# Substitutions in a nanobody modelled against an EthD domain protein

A glutamine stood in the middle of the site on the target, a bacterial EthD domain-containing protein. Set in a helix, it met both the framework and the CDR2 loop of the starting binder, a 118-residue nanobody. All structures and outcomes described here were computed, and none came from an experiment.

Target sequence: MNLIVLYPQPENVEKFESDYSTHKKLLHDKMNIPMDQKPYTITKFLSGPNGKPQYFQMFTMPFNSAEELEKALSSPAMQEVAADANRISSGGAPTILIGKSS

Starting nanobody: QVQLQESGGGLVQPGGSLRLSCIASGRTSSIYAIGWFRQVPGKERTFVSGITWSGGSTYYVNSVKGRFTISRDRAKNTVYLQMNSLKPEDTAVYYCAASTRTRIFGYWGQGTQVTVSS

Predicted structure:
Amino acid sequence: MNLIVLYPQPENVEKFESDYSTHKKLLHDKMNIPMDQKPYTITKFLSGPNGKPQYFQMFTMPFNSAEELEKALSSPAMQEVAADANRISSGGAPTILIGKSS
Amino acid sequence: QVQLQESGGGLVQPGGSLRLSCIASGRTSSIYAIGWFRQVPGKERTFVSGITWSGGSTYYVNSVKGRFTISRDRAKNTVYLQMNSLKPEDTAVYYCAASTRTRIFGYWGQGTQVTVSS
């Protein structure tokens, strides 16, 4: 099961990158992820034939089950991480998707 | 679509108490969590406290722990913020916001003013 967070195009890319660096540290702290581990991927979307995409960045974190994903989303610590994700997303509220890889 | 309406703000002396309410309407079955934020003019909104809808798990930032209590009444689709031992530093516009399973704090109320002044 994958937790996916999509960030709309920010008002200022440099500010978003700086804020996101700090956001990742908060995520590691609140989720008890060692700083030398990265159990997630970050994808930045490039301009294509149709110009700038709707989203700037995608965060993907795999979980072993839907139950583990729900437990993480329901945890008290994730509320602060969620609030920070919203704060840094100047282009609008981030979108959450839940999916399976095949 | 979720709509949120805050109430309960006002003027209070230091050490006083207020209880804020946040009533949710619309597609309330999609709500995953409700949080309280506050904003001082010229500054970014800051997270204060949150509660998950199903499990009732609560979270507080350090500056309000022991003074503020968040709770919910699922039958009334309402979240409360009981604010005790209020300080001048708590003066702000307070907003409630909802996360759904597709949006991280994507729905916001209009705000209610809390003023703590002697």

Residues are numbered sequentially along each chain, not by an antibody scheme. The glutamine was the target's Gln79, and its helical neighbours from Pro76 to Arg87 formed most of the site. The binder's CDR3 also reached Pro94, in a target loop, and Ile96, in a strand. Each trial made one or more substitutions in the binder and was compared with the baseline, the best design up to that point.

Trial 1. Arginine 101 in CDR3, which formed a salt bridge with the target's Glu70, was changed to tyrosine. Predicted binding was weaker. The tyrosine only grazed the target's Ile96, and the binder's Tyr32 lost its hydrogen bonds to the target's Ser74. A neutral ring cannot replace an ion pair, so the loss of these polar contacts probably accounted for the decline in this setting.

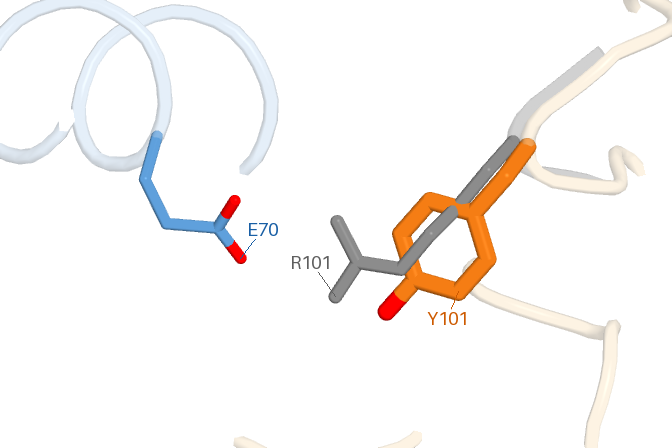
Arginine 101 to tyrosine near the target's Glu70, with the old side chain in gray, the new one in orange and target residues in blue. Here and below, any dashes link polar atoms that lie close in one sampled model; some don't hold up in repeat predictions, and the text doesn't count them.

Trial 2. In CDR2, serine 57 became aspartate. The serine had hydrogen-bonded through its backbone to the target's Gln79. The substitution was expected to reduce affinity sharply, and the variant could not be placed on the target with confidence. A backbone bond should in principle survive a new side chain, so the original contact did not explain this. Extra bulk or charge may have disturbed the loop.

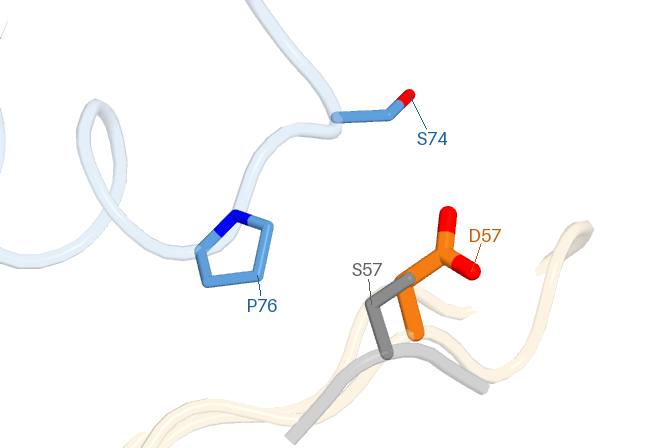
Serine 57 to aspartate, with the target's Ser74 and Pro76.

Trial 3. Two CDR3 substitutions came together, arginine 101 to valine and isoleucine 104 to leucine. Arg101 had paired with the target's Glu70. Ile104 had rested against the target's Val5, Ala82, Pro94 and Ile96, while its backbone hydrogen-bonded to Asn86 and to the backbone of Pro94. The pair was predicted to be highly damaging, and no reliable binding geometry emerged. Valine removed a charge and leucine moved the branch point of a well-packed side chain; either could have been responsible.

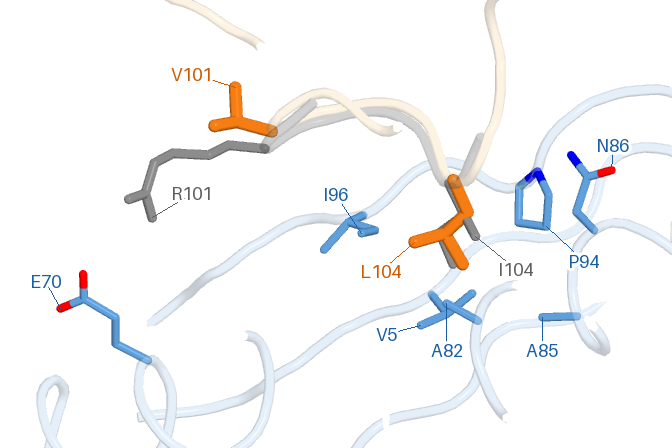
Isoleucine 104 to leucine and arginine 101 to valine, with target residues including Val5, Glu70, Ala82, Asn86, Pro94 and Ile96.

Trial 4. Isoleucine 104, lodged among the target's Val5, Ala82, Pro94 and Ile96, was changed to lysine. Predicted binding was much weaker, and the arrangement of the complex became uncertain. The likely reason was that this nonpolar patch needed a well-fitting hydrocarbon side chain and offered nothing to offset the cost of taking a charge out of water.

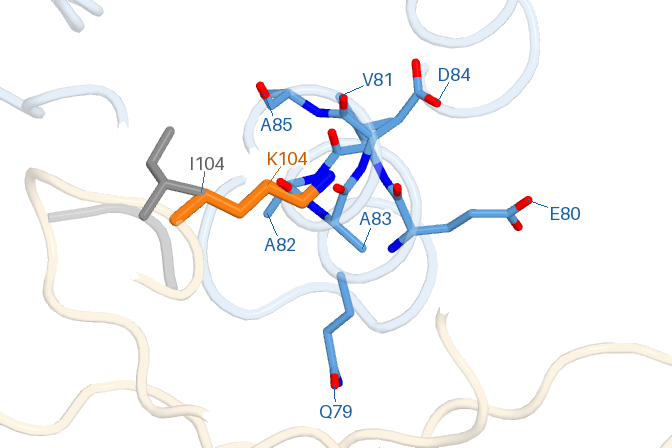
Isoleucine 104 to lysine, laid onto the earlier design's pose, with the target's Gln79 through Ala85.

Trial 5. Tyrosine 59 in CDR2 was changed to phenylalanine. The tyrosine had lain against the target's Pro76, Ala77, Gln79 and Glu80 and hydrogen-bonded to Lys30 and Glu80. This was predicted to be strongly deleterious, leaving no trustworthy model of the complex. Since phenylalanine lacks only the hydroxyl, the result suggested that the bonds to the two charged residues mattered greatly.

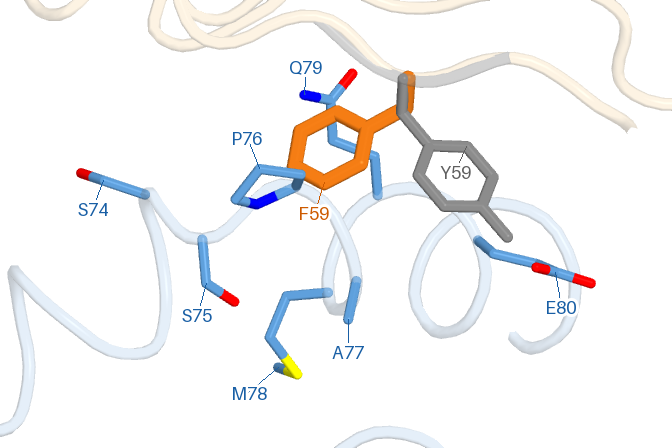
Tyrosine 59 to phenylalanine, laid onto the earlier design's pose, with the target's Ser74 through Glu80.

Trial 6. The same tyrosine 59, with its ring on the helix and its hydroxyl at the target's Lys30 and Glu80, was changed to methionine. The substitution was expected to reduce affinity. Methionine still packed against Pro76, Gln79 and Glu80 but lost Ala77 and the hydrogen bonds, again pointing to the hydroxyl. Its flexibility may have made it less costly than phenylalanine, though the contacts did not establish that.

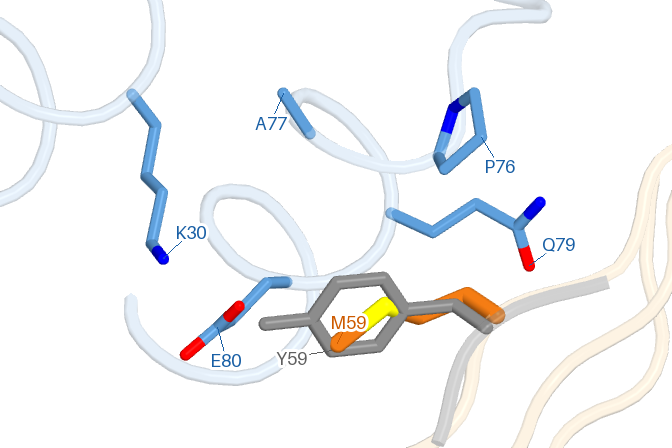
Tyrosine 59 to methionine, with the target's Lys30, Pro76, Ala77, Gln79 and Glu80.

Trial 7. Arginine 101 to tyrosine was combined with threonine 102 to glutamate. Arg101 had been the partner of the target's Glu70, and Thr102 had shared a backbone-to-backbone hydrogen bond with Ile96. The combination was predicted to be neutral, and the baseline stayed. Tyr101 brushed Glu70 and Ile96, Glu102 kept the backbone bond, and the binder's Arg103 gained packing on the target's Ala93, while Tyr32 again lost its bonds to Ser74. Comparison with trial 1 suggested that the glutamate offset the tyrosine's cost, perhaps by repositioning Arg103.

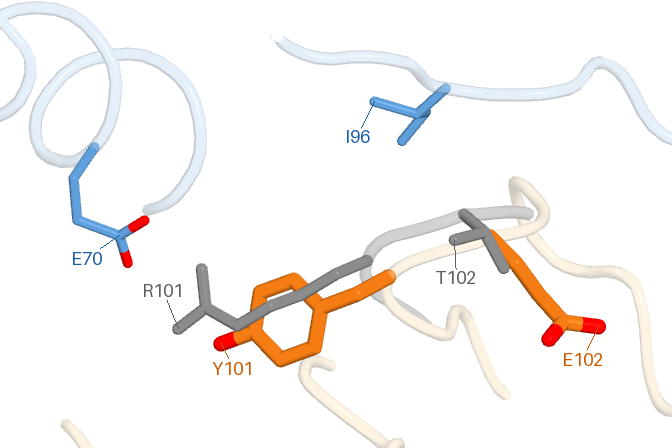
Threonine 102 to glutamate and arginine 101 to tyrosine, with the target's Glu70 and Ile96.

Trial 8. CDR2 received serine 57 to asparagine and tyrosine 59 to arginine. Ser57 had made its backbone bond to the target's Gln79, and Tyr59 had linked Lys30 and Glu80. Predicted binding was far weaker. Asn57 kept its bond and added one to the backbone of the target's Ser74. Arg59 formed a salt bridge with Glu80 but brought its positive charge close to Lys30. Elsewhere, the binder's Tyr32 gained a bond to the backbone of Leu73, and its Phe47 came away from Gln79. Repulsion from Lys30 plausibly contributed, although neither substitution was tested alone.

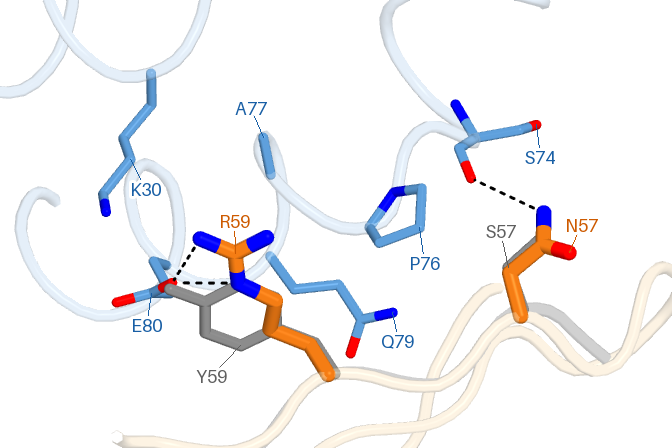
Tyrosine 59 to arginine and serine 57 to asparagine, with the target's Lys30, Ser74, Pro76, Ala77, Gln79 and Glu80.

Trial 9. Alanine 33 in CDR1, which had no consistent contact with the target, became serine. The substitution was expected to enhance affinity and was carried into a new baseline. Ser33 made no consistent contact either, and the neighbouring Tyr32 lost a hydrogen bond to the target's Ser74. The contacts therefore did not explain the gain; an effect on the nanobody's own loops was one possibility.

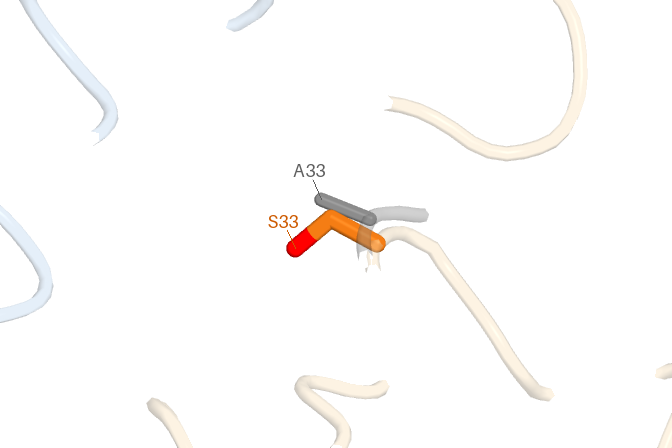
Alanine 33 to serine, with no target residue close enough to be drawn.

Trial 10. Glycine 50 to threonine in CDR2 was paired with isoleucine 104 to serine in CDR3. Gly50 had only skimmed the target's Gln79, whereas Ile104 had packed against Ala82, Pro94 and Ile96. The prediction was of much weaker binding than the new baseline, with no dependable placement on the target. Serine would have left the nonpolar patch largely uncovered, and threonine might have crowded Gln79, but the two effects could not be separated.

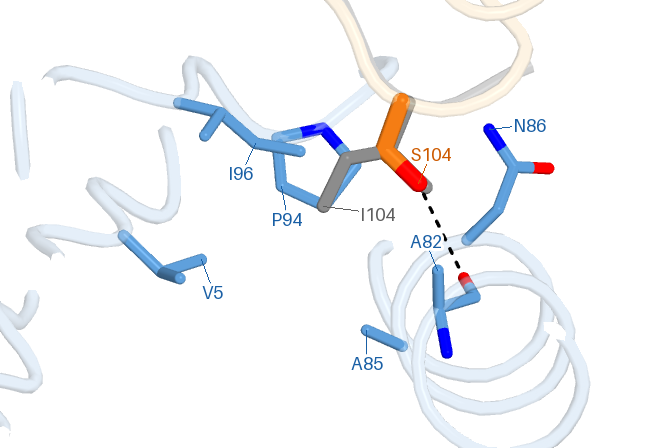
Isoleucine 104 to serine, with the target's Val5, Ala82, Ala85, Asn86, Pro94 and Ile96.

Trial 11. Serine 57 became glutamine and threonine 102 became histidine. Both had bonded through their backbones, to the target's Gln79 and Ile96 respectively. Together the substitutions were predicted to be deleterious. Both bonds persisted, and the binder's Tyr32 even gained packing on the target's Leu73, so the contacts gave no reason for the decline.

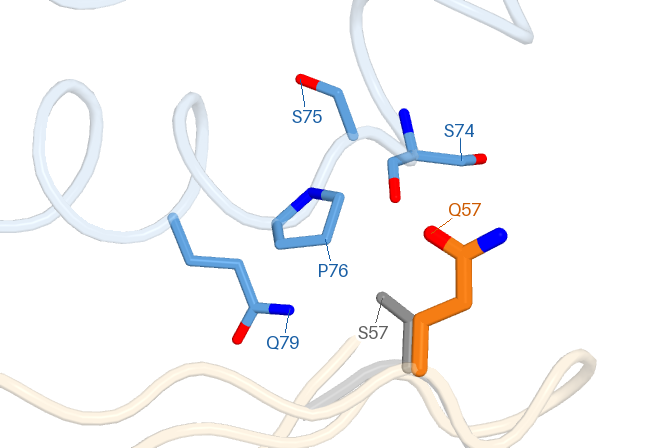
Serine 57 to glutamine, with the target's Ser74, Ser75, Pro76 and Gln79.

Trial 12. Arginine 101 to tyrosine was made along with isoleucine 104 to leucine. In this baseline Arg101 no longer paired with the target's Glu70 and merely brushed Ile96, while Ile104 still sat against Ala82, Pro94 and Ile96. A large loss of affinity was predicted, and the complex was not confidently modelled. Suspicion fell on the leucine, which was shared with trial 3 and replaced the more engaged residue, but it was not isolated.

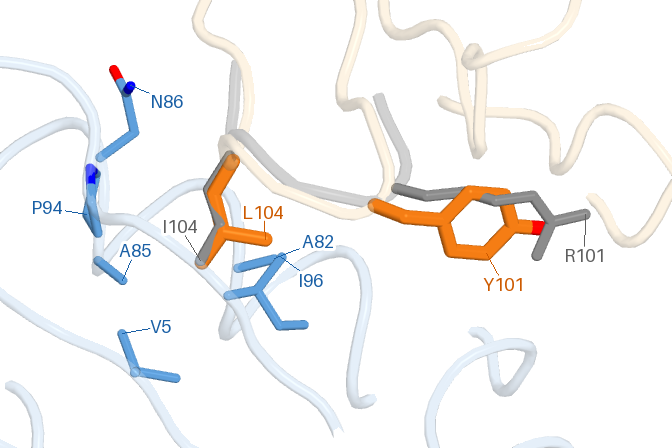
Isoleucine 104 to leucine and arginine 101 to tyrosine, with the target's Val5, Ala82, Ala85, Asn86, Pro94 and Ile96.

Trial 13. Arginine 103 in CDR3, in only light contact with the target's Ala93, Pro94 and Thr95, was changed to phenylalanine. This was predicted to be severely damaging, and no convincing pose was found. Such marginal contacts did not account for so large an effect. The arginine may have helped to shape the loop between Thr102 and Ile104.

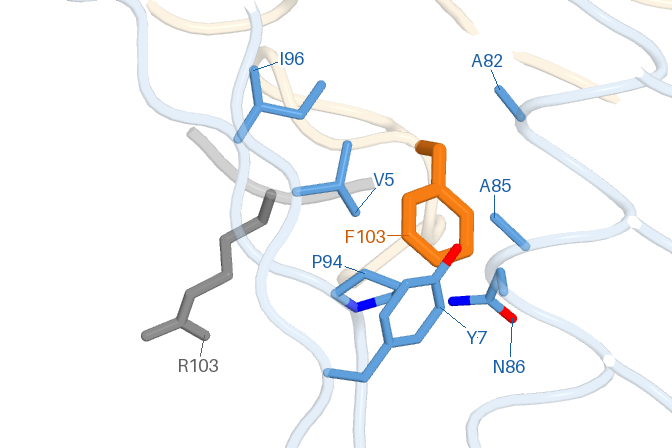
Arginine 103 to phenylalanine, laid onto the earlier design's pose, with target residues including Val5, Tyr7, Asn86, Pro94 and Ile96.

Trial 14. Isoleucine 104 to leucine was joined by phenylalanine 105 to methionine. Ile104 had covered the target's Ala82, Pro94 and Ile96, Phe105 had covered Ala82, Ala83 and Asn86, and both backbones had bonded to Asn86. Predicted binding weakened greatly, and the binder's position became uncertain. Both replacements were hydrophobic, which suggested that shape mattered at one or both positions.

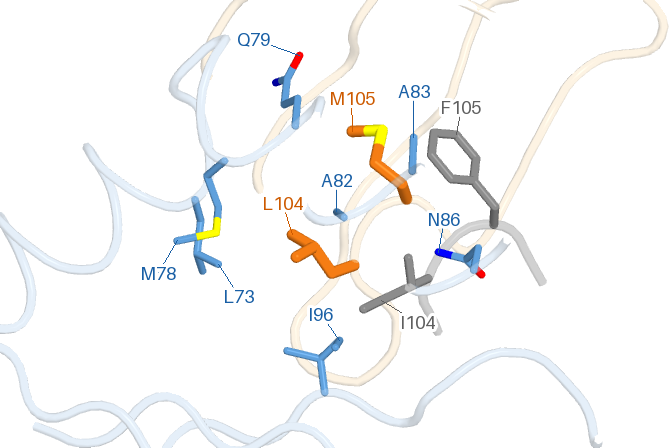
Isoleucine 104 to leucine and phenylalanine 105 to methionine, with target residues including Gln79, Ala82, Ala83, Asn86 and Ile96.

Trial 15. Tyrosine 59 became leucine and arginine 103 became serine. Tyr59 had bonded to the target's Lys30 and Glu80, and Arg103 had grazed Ala93, Pro94 and Thr95. The pair was expected to reduce affinity substantially. Leu59 packed against Pro76, Gln79 and Glu80 without hydrogen bonds, and Ser103 stayed peripheral. In the binder's framework, Glu44 lost its packing on Arg87 and Phe47 lost Gln79 and Glu80, although Tyr32 gained packing on Glu70 and Leu73, and Thr52 on Gln79. The missing hydroxyl fitted the earlier results at position 59, but the serine could have contributed too.

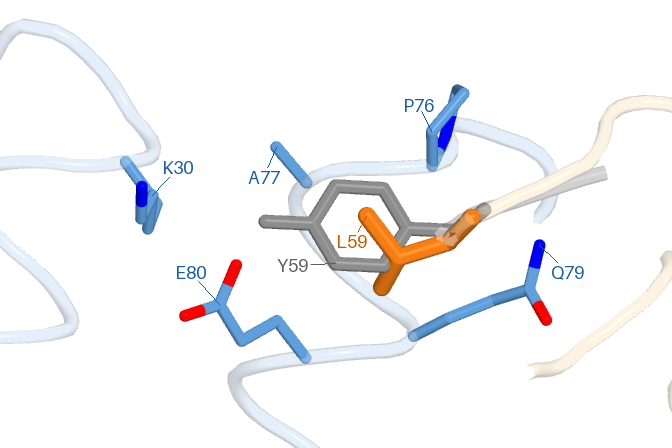
Tyrosine 59 to leucine, with the target's Lys30, Pro76, Ala77, Gln79 and Glu80.

Trial 16. Serine 57 to lysine was combined with threonine 102 to tryptophan, at the positions whose backbones bonded to the target's Gln79 and Ile96. The combination was predicted to be very damaging and gave no credible bound structure. Either of these much larger side chains might have strained its loop.

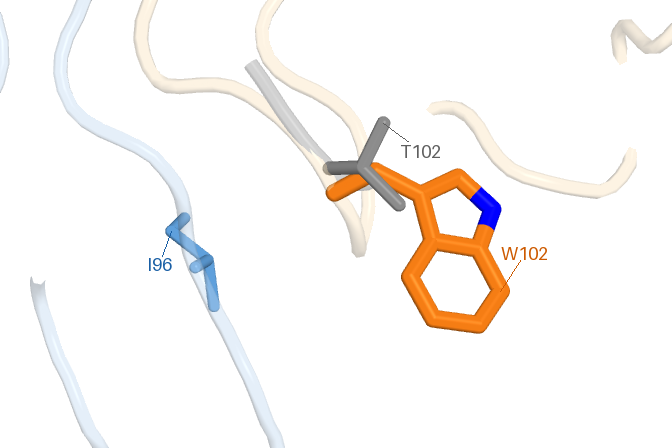
Threonine 102 to tryptophan, with the target's Ile96.

Trial 17. In CDR3, arginine 101 became tyrosine and glycine 106 became alanine. They had only lightly touched the target's Ile96 and Ala93, respectively. The pair was predicted to be beneficial, and both substitutions entered the baseline. The new residues made the same faint contacts, which left the gain unexplained. Unlike in trial 1, there was no salt bridge for the tyrosine to break, and alanine may have stiffened the loop, but neither could be credited alone.

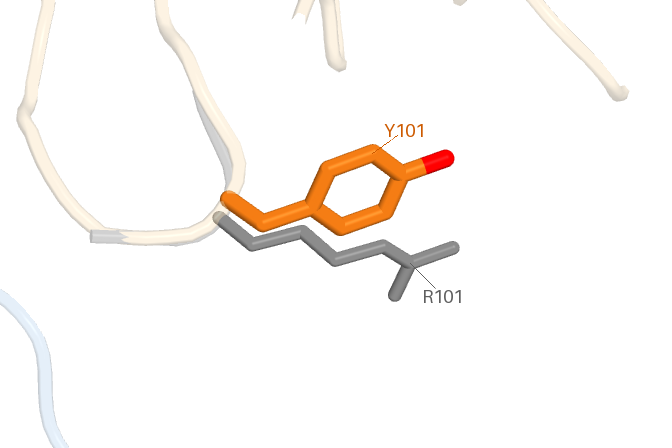
Arginine 101 to tyrosine, with no target residue close enough to be drawn.

The best design came from trial 17 and carried alanine 33 to serine, arginine 101 to tyrosine and glycine 106 to alanine. Its interface was modelled with confidence, and its predicted binding was far stronger than that of the starting nanobody.

Final nanobody: QVQLQESGGGLVQPGGSLRLSCIASGRTSSIYSIGWFRQVPGKERTFVSGITWSGGSTYYVNSVKGRFTISRDRAKNTVYLQMNSLKPEDTAVYYCAASTYTRIFAYWGQGTQVTVSS

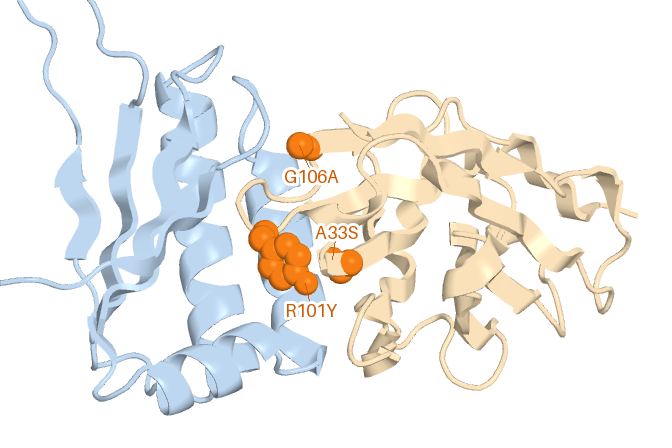
The whole final complex, with the target in pale blue, the binder in pale orange and the side chains that differ from the start as orange spheres.

Against this target, the predictions favored keeping the central contacts intact. At binder position 59 they favored tyrosine, whose ring lay on the helix while its neutral hydroxyl served both Lys30 and Glu80 of the target. In CDR3 they favored isoleucine at 104, against Ala82, Pro94 and Ile96, and kept phenylalanine at 105, against Ala82, Ala83 and Asn86. Backbone bonds ran from the binder's Ile51 and Ser57 to Gln79, from Thr102 to Ile96, from Ile104 to Pro94, and from Ile104 and Phe105 to Asn86. The framework took part as well, with aromatic Phe37 and Phe47 on the helix and acidic Glu44 paired with the target's Lys15 and Arg87. These framework residues were never varied.

The predictions disfavored losing the hydroxyl at 59, placing lysine at 104, aspartate at 57 or phenylalanine at 103. Every design that replaced Ser57 or Ile104, even with leucine for the latter, was predicted to bind more weakly, though most carried a second substitution. The early contacts with the target's Glu70 and Ser74 were absent from the final interface. What the predictions favored instead were substitutions with little or no direct contact, at binder positions 33, 101 and 106, around an unchanged core.